The target was a DUF1934 domain-containing protein from Cetobacterium, with the sequence: MIKLKIDSIDKFGERTIEEVEAIKIEEHNSIIYRYSNEYGKTMMRISEKLIEIIRTGEIESSQIIIEGETTDFIYKTPYIHATFQLYTKKVEYKEKELTIYYSIYDNNVEINKLKIRVRELSNEIIN

The starting binder was a nanobody, numbered here sequentially along its chain: EVQLVESGGGLVQAGGSLRLSCVASGITLGSNANAWYRQPPGNERDWVATILFSKTAYADSVKGRFTVSRDNAKNTLYLQMNSLEPEDTATYYCWDSRNGIWGQGTLVTVSS

The two are predicted to dock like this:
Amino acid sequence: MIKLKIDSIDKFGERTIEEVEAIKIEEHNSIIYRYSNEYGKTMMRISEKLIEIIRTGEIESSQIIIEGETTDFIYKTPYIHATFQLYTKKVEYKEKELTIYYSIYDNNVEINKLKIRVRELSNEIIN
Amino acid sequence: EVQLVESGGGLVQAGGSLRLSCVASGITLGSNANAWYRQPPGNERDWVATILFSKTAYADSVKGRFTVSRDNAKNTLYLQMNSLEPEDTATYYCWDSRNGIWGQGTLVTVSS
């Protein structure tokens, strides 16, 4: 178990900071984080060219992140199953911190834009 | 502080209309799915409508009569209820999927 800090800000200026305990799995070409919160479970697979984020629970989602590409963002509620477009502007890896800049589109209209930073924390408790 | 506050409920005659509002504070609506649920007296909470960006879905019992919408500039979720029937009598709740939170509810009573 490791601690992850996930810091996101959207186009409306809303900032969310989460600190979660995650299972880290290292594979040949990827790192996988698995964690849970009160809303569900998340799997984040990070490869050299591809990041996949899958969330399960009452709300389910799937995000494929490839720098410079438009990919599917799948979003499921109990009553709506929708696919939006996700354009990834930039993916950065610096000093154990992953930063992702992407936009979400519905019918070619930008509905949100996010900057997400993910990093591992030391074993100190940060609340 | 994070809150959802419903308003616009009241007493209305069958065939009438009401518009419910749900104002969010401390969070931004519009980034995730938002929904309306209702709890008839003495019954469990039932789903009414969901909005996710341009996509909407409705329970069969309200299709064609109710419309969910969202005003991002006002951070407000709406439920327009037309052709109201006595079985629409319930406490109506706003729900936000991102934070998993509910409002306190607004009572709608439809008289015959």

All structures and outcomes described below were predicted by computation, and none was measured experimentally.

The first variant, Leu52→Met + Gly100→Asn, was predicted to be affinity-lowering relative to the starting design. In CDR2, Leu52 had rested against a hydrophobic patch formed by target Tyr75, Ile80 and Phe84, whereas Gly100 in CDR3 had only grazed target Tyr39. The variant could not be placed reliably on the target. Flexible methionine may have filled the patch less well than branched leucine, but the two mutations could not be separated.

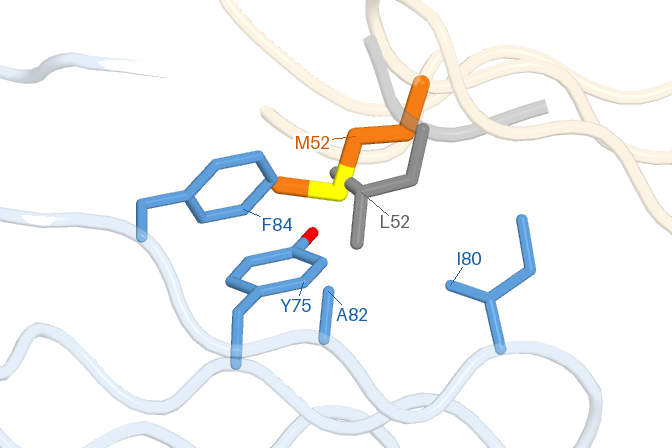
Leu52→Met near target Tyr75, Ile80, Ala82 and Phe84, with the old side chain in gray, the new one in orange and target residues in blue. Here and below, any dashes link polar atoms that lie close in one sampled model; the description keeps to bonds found in a majority of the models.

The modelled grip of the Ser31→Gln + Ser54→Ile + Arg98→Ser variant loosened, and its binding mode was uncertain. Ser31 in CDR1 had made little contact, but Ser54 in CDR2 had hydrogen-bonded to target Asp106, and Arg98 in CDR3 had formed a salt bridge with target Asp10 and a hydrogen bond with Thr16. Isoleucine offers a carboxylate no side-chain partner and serine carries no charge, so lost polar pairing was a possible cause.

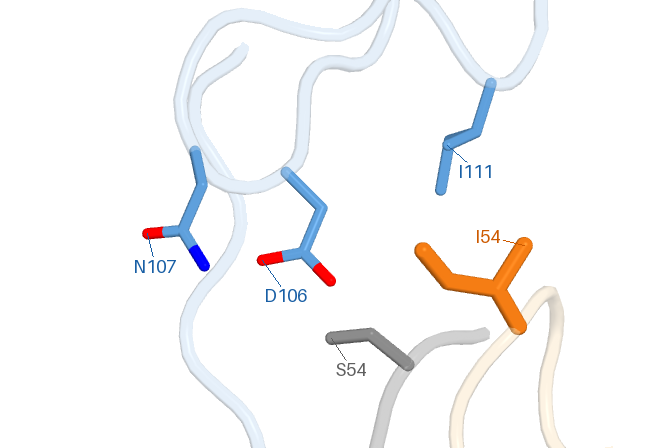
Ser54→Ile beside target Asp106, Asn107 and Ile111.

Predicted affinity following Ala33→Tyr in CDR1 turned out higher. Alanine had contributed a backbone hydrogen bond to target Tyr75, whereas tyrosine lay against target Ile59, Thr77 and Pro78. The surface buried by the ring apparently outweighed the loss of that bond, of binder Ser97's contact with target Ile59, and of binder Asn99's backbone hydrogen bond to target Tyr39. This variant became the current lead.

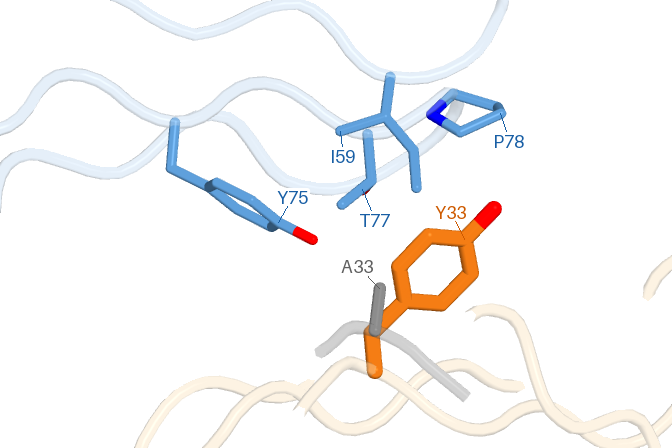
Ala33→Tyr among target Ile59, Tyr75, Thr77 and Pro78.

Variant Arg98→Gly was computed to be affinity-preserving, and the lead was kept. Arginine had paired with target Asp10, lain against Glu14 and hydrogen-bonded to Thr16, while glycine merely brushed target Tyr39. These interactions therefore seemed to add little net benefit, perhaps because pairing charges means stripping them of water and immobilizing a long side chain.

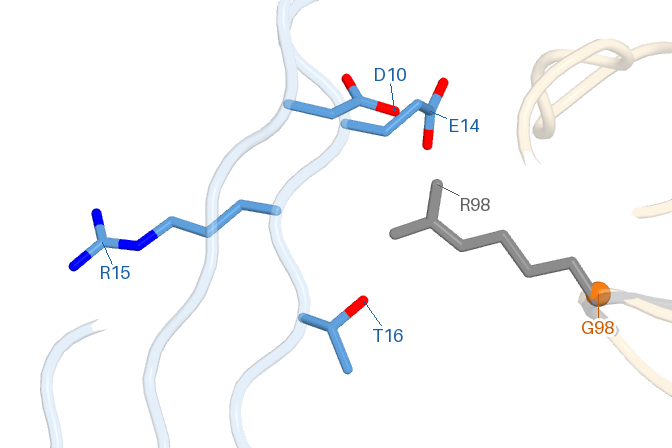
Arg98→Gly opposite target Asp10, Glu14, Arg15 and Thr16.

With Ser31→Gln + Thr50→Ile, the predicted grip loosened sharply, and no dependable pose emerged. In the current lead, Ser31 touched target Phe12, and Thr50 in CDR2 touched target Ile80. Both replacements were larger, so crowding at either site was plausible, even though isoleucine is chemically suited to a hydrophobic neighbor.

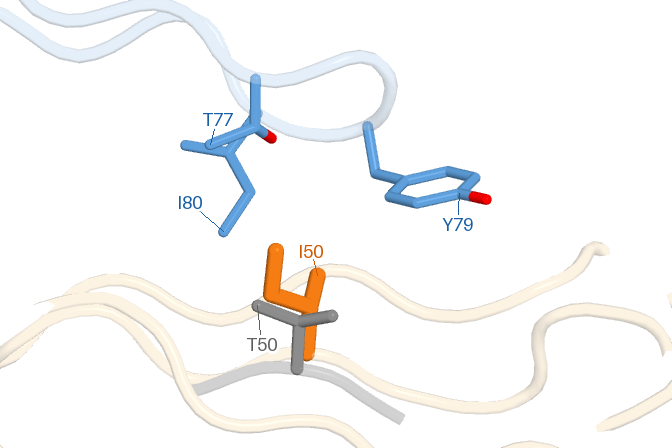
Thr50→Ile near target Thr77, Tyr79 and Ile80.

Computed affinity after Ser31→Tyr + Tyr33→Phe + Thr50→Asn was also much lower, again without a trustworthy pose. The mutations put a bulky ring where serine had met target Phe12, removed the hydroxyl from the ring lying on target Ile59, Thr77 and Pro78, and set a polar amide beside target Ile80. Any of these could have contributed, although positions 31 and 50 had now been changed together in two strongly disfavored variants.

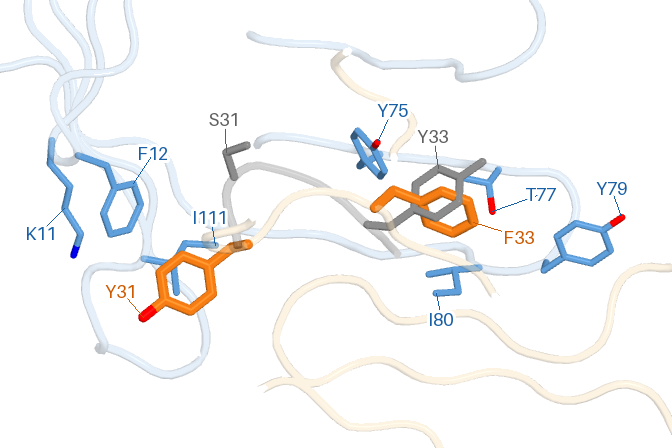
Tyr33→Phe and Ser31→Tyr, with target residues including Phe12, Tyr75, Thr77 and Ile80.

Variant Leu52→Tyr + Ala57→Ile was predicted to be strongly affinity-lowering. Leu52 had fitted against target Tyr75, Ile80 and Phe84, and Ala57, also in CDR2, against target Tyr79 and Ile80. The model found no convincing placement for the variant. Enlarging two side chains that shared Ile80 may have overfilled an already close-fitting region.

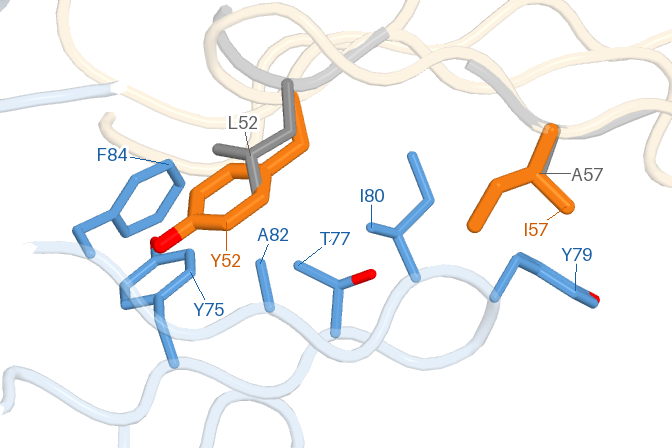
Leu52→Tyr and Ala57→Ile, superimposed on the earlier pose, near target Tyr75, Tyr79, Ile80 and Phe84.

The expected grip of the Leu52→Phe + Ser54→Thr variant loosened. Phenylalanine still met target Tyr75 and Phe84 but no longer Ile80, while threonine kept a side-chain hydrogen bond to target Asp106 without the backbone one. Binder Asn32 also lost its hydrogen bond to target Tyr75. New contacts from binder Ser31 and Phe53 to target Asn112, and from binder Tyr33 to target Thr77, did not compensate, suggesting a shift into a poorer fit.

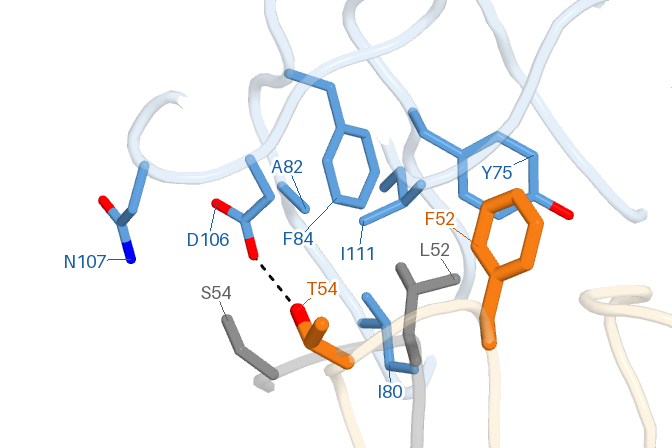
Leu52→Phe and Ser54→Thr, with target residues including Tyr75, Ile80, Phe84 and Asp106.

Modelled affinity following Ser54→Arg + Lys55→Arg + Asn99→His turned out higher. In CDR2, Arg54 exchanged serine's hydrogen bonding to target Asp106 for packing against Val109. Arg55 retained lysine's salt bridge to target Asp106 and its contacts with Ile80 and Ala82, and additionally reached Phe84. In CDR3, His99 hydrogen-bonded to target Glu14, where asparagine had lacked a stable partner. Arginine's long chain and charged tip plausibly suited a surface mixing hydrophobic and acidic groups, although no single mutation could be credited. All three were carried forward in the new lead.

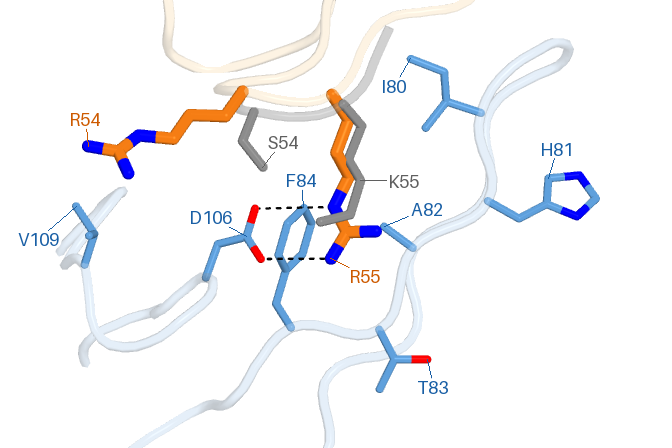
Lys55→Arg and Ser54→Arg, with target residues including Ile80, Ala82, Phe84, Asp106 and Val109.

Variant Leu52→Asp + Phe53→Glu + Arg54→Thr was computed to be strongly affinity-lowering and yielded no reliable complex. Leu52 had covered the target's hydrophobic patch, Phe53 had lain against target Asp106 and Ile111, and Arg54 against Val109. Placing carboxylates on nonpolar surface and near Asp106, while removing a positive charge, probably incurred both desolvation and repulsion.

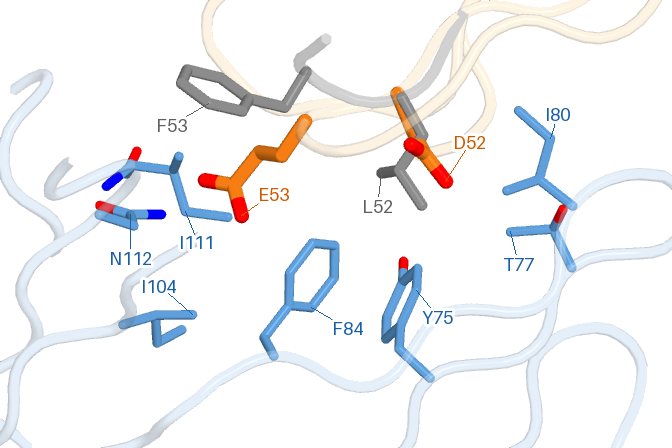
Leu52→Asp and Phe53→Glu, superimposed on the earlier pose, near target Tyr75, Ile80, Phe84 and Ile111.

The predicted grip of the Thr56→Glu variant loosened. Old and new side chains at this CDR2 position both only skimmed target Ile80. Elsewhere, binder Arg98 traded its salt bridge with target Glu14 for a hydrogen bond to that residue's backbone. The local contacts did not explain the result, though added negative charge may have been unfavorable against an acidic target.

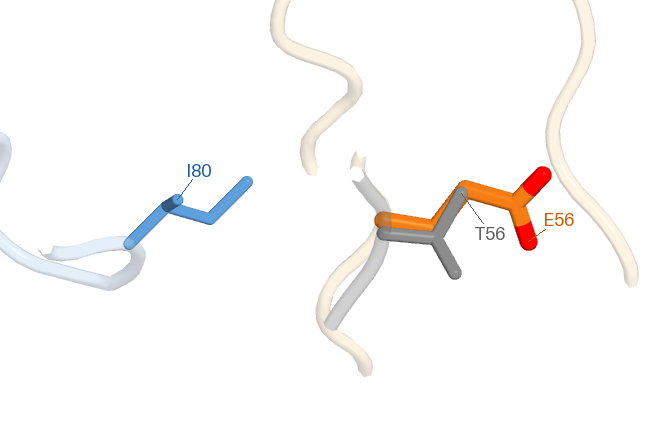
Thr56→Glu beside target Ile80.

Computed affinity following Arg98→Lys was essentially unchanged, and the current lead stood. Arginine had engaged target Asp10, Glu14, Thr16 and Tyr39, whereas lysine retained only the salt bridge to Glu14. As with glycine earlier, an elaborate polar network at this position appeared dispensable.

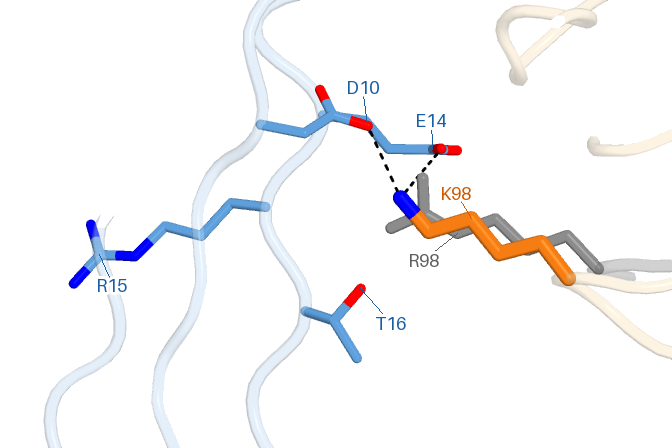
Arg98→Lys opposite target Asp10, Glu14, Arg15 and Thr16.

Variant Ile27→Glu + Phe53→Tyr + Arg98→Pro was predicted to be affinity-lowering. In CDR1, Glu27 lost isoleucine's marginal contact with target Glu14. Tyr53 left target Asp106, kept Ile111, reached Phe84 and hydrogen-bonded to Asn112, while Pro98 gave up arginine's polar interactions. Despite some new contacts elsewhere, binder Thr28 lost its hold on target Phe12 and Glu14, and binder Asn32 its hydrogen bond to target Tyr75. Because position 98 had tolerated other replacements, this disturbance of CDR1 or proline's backbone constraint seemed a likelier cause than the missing arginine.

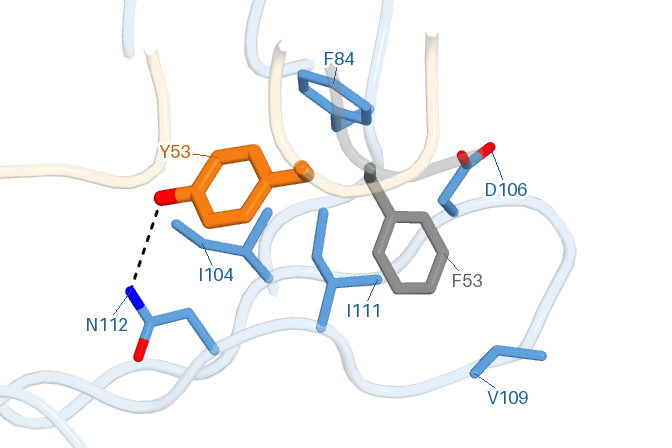
Phe53→Tyr, with target residues including Phe84, Asp106, Ile111 and Asn112.

The modelled grip of the Arg54→Tyr + Arg55→Tyr variant loosened greatly. Tyr54 left target Val109 and hydrogen-bonded to Asp106 and Asn107. Tyr55 kept target Ile80 and Ala82 but lost Phe84, and a neutral hydrogen bond replaced the salt bridge to Asp106. The bond from binder Asn32 to target Tyr75 again disappeared. Since position 54 had been uncharged in earlier leads, the loss of the cation at 55 was a plausible contributor, though it was not tested alone.

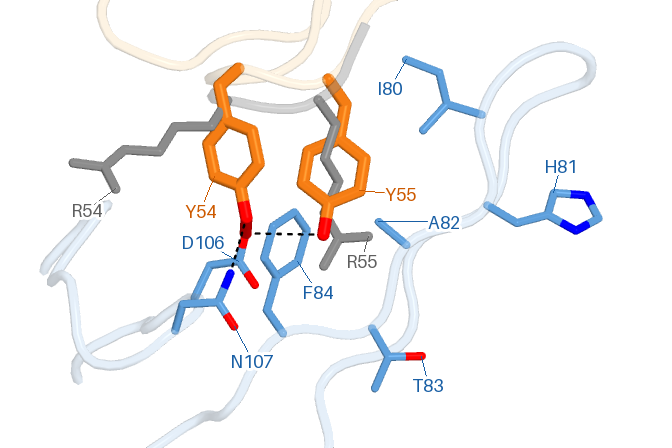
Arg55→Tyr and Arg54→Tyr, with target residues including Ile80, Ala82, Phe84, Asp106 and Asn107.

Predicted affinity following Phe53→Gly + Arg98→Lys turned out lower. Glycine made no lasting contact where phenylalanine had covered target Asp106 and Ile111, and Lys98 again kept only the salt bridge to target Glu14. Arg98→Lys alone had been neutral in the same lead, which pointed to Phe53→Gly, presumably through lost packing or a more flexible loop.

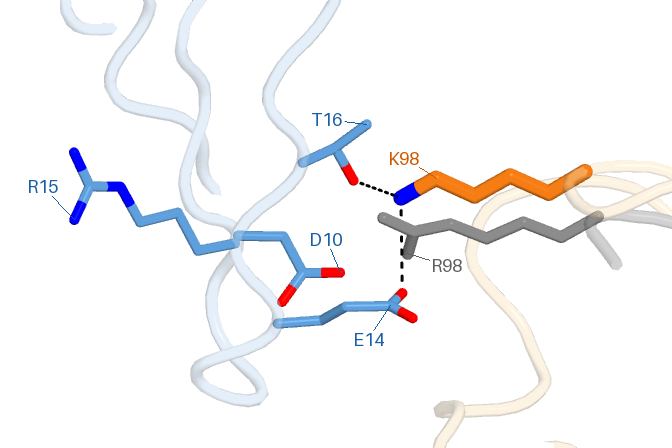
Arg98→Lys facing target Asp10, Glu14, Arg15 and Thr16.

Variant Tyr33→Arg + Arg54→Tyr was computed to be strongly affinity-lowering, with no well-defined pose. It replaced the ring lying on target Ile59, Thr77 and Pro78 with a flexible cation and removed the arginine that met target Val109. A charge probably suited the largely nonpolar site at position 33 poorly, but Tyr54 had also appeared in another strongly disfavored variant and may have shared responsibility.

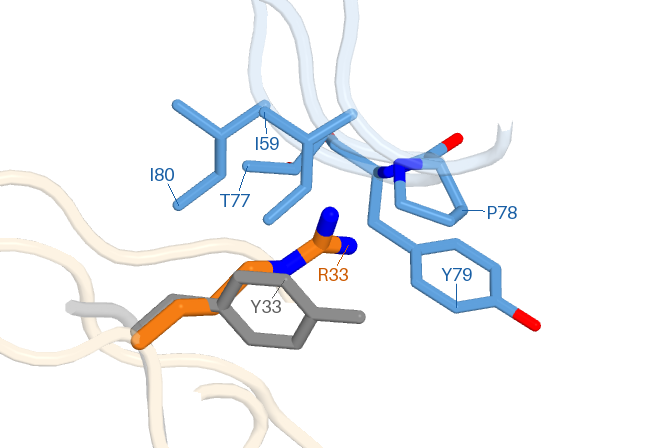
Tyr33→Arg, superimposed on the earlier pose, near target Ile59, Thr77, Pro78, Tyr79 and Ile80.

The predicted grip of the Ser31→Gly + Gly100→Leu variant tightened. Gly31 gave up serine's contact with target Phe12 and only grazed Asn112. Leu100 settled against target Glu38 and Tyr39, where glycine had made no persistent contact. The added packing offered the simplest explanation, although extra backbone freedom at position 31 could also have helped. Both mutations were retained.

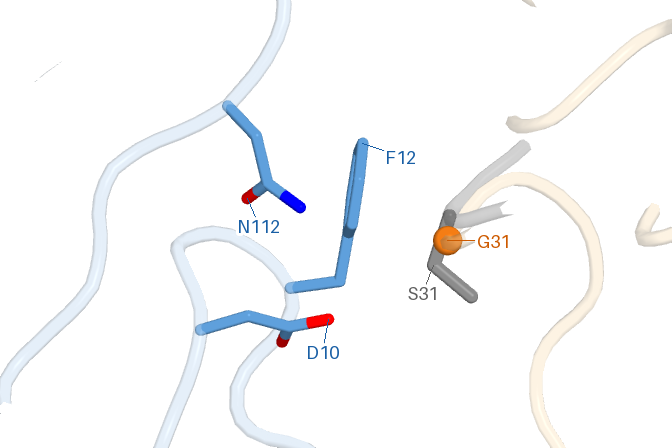
Ser31→Gly near target Asp10, Phe12 and Asn112.

This variant was the best design overall, with a confidently modelled interface and a predicted affinity far above that of the start. It combined Ser31→Gly + Ala33→Tyr + Ser54→Arg + Lys55→Arg + Asn99→His + Gly100→Leu, giving the sequence: EVQLVESGGGLVQAGGSLRLSCVASGITLGGNYNAWYRQPPGNERDWVATILFRRTAYADSVKGRFTVSRDNAKNTLYLQMNSLEPEDTATYYCWDSRHLIWGQGTLVTVSS

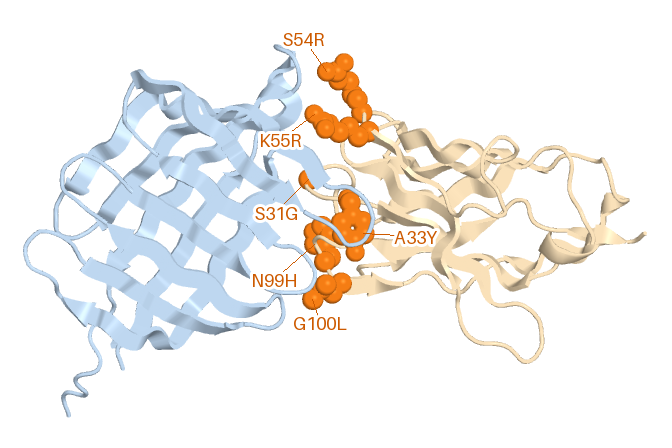
The final complex, with the target in pale blue, the binder in pale orange and side chains differing from the start as orange spheres.

Taken together, the predictions favored close hydrophobic packing around target Tyr75, Tyr79, Ile80 and Phe84. The binder supplied this through leucine at 52, small side chains at 50 and 57, and the unvaried framework residue Trp47, with phenylalanine at 53 extending the contact to target Ile111. Tyrosine at 33, the only improvement isolated by a single mutation, covered target Ile59, Thr77 and Pro78 and, in the final model, hydrogen-bonded to Glu58.

Around this core, the predictions favored a cation at binder position 55 paired with target Asp106, arginine at 54 against target Val109, histidine at 99 beside target Glu14, leucine at 100 on target Tyr39, and a small residue at 31, although these preferences came from combined mutations. Binder Thr28 and Asn32 provided hydrogen bonds to target Glu14 and Tyr75, and position 98 was comparatively permissive despite its many contacts. The predictions disfavored variants that enlarged positions 31, 50, 52 or 57, removed the rings at 33 or 53, replaced both CDR2 arginines with tyrosine, or introduced acidic side chains into CDR2.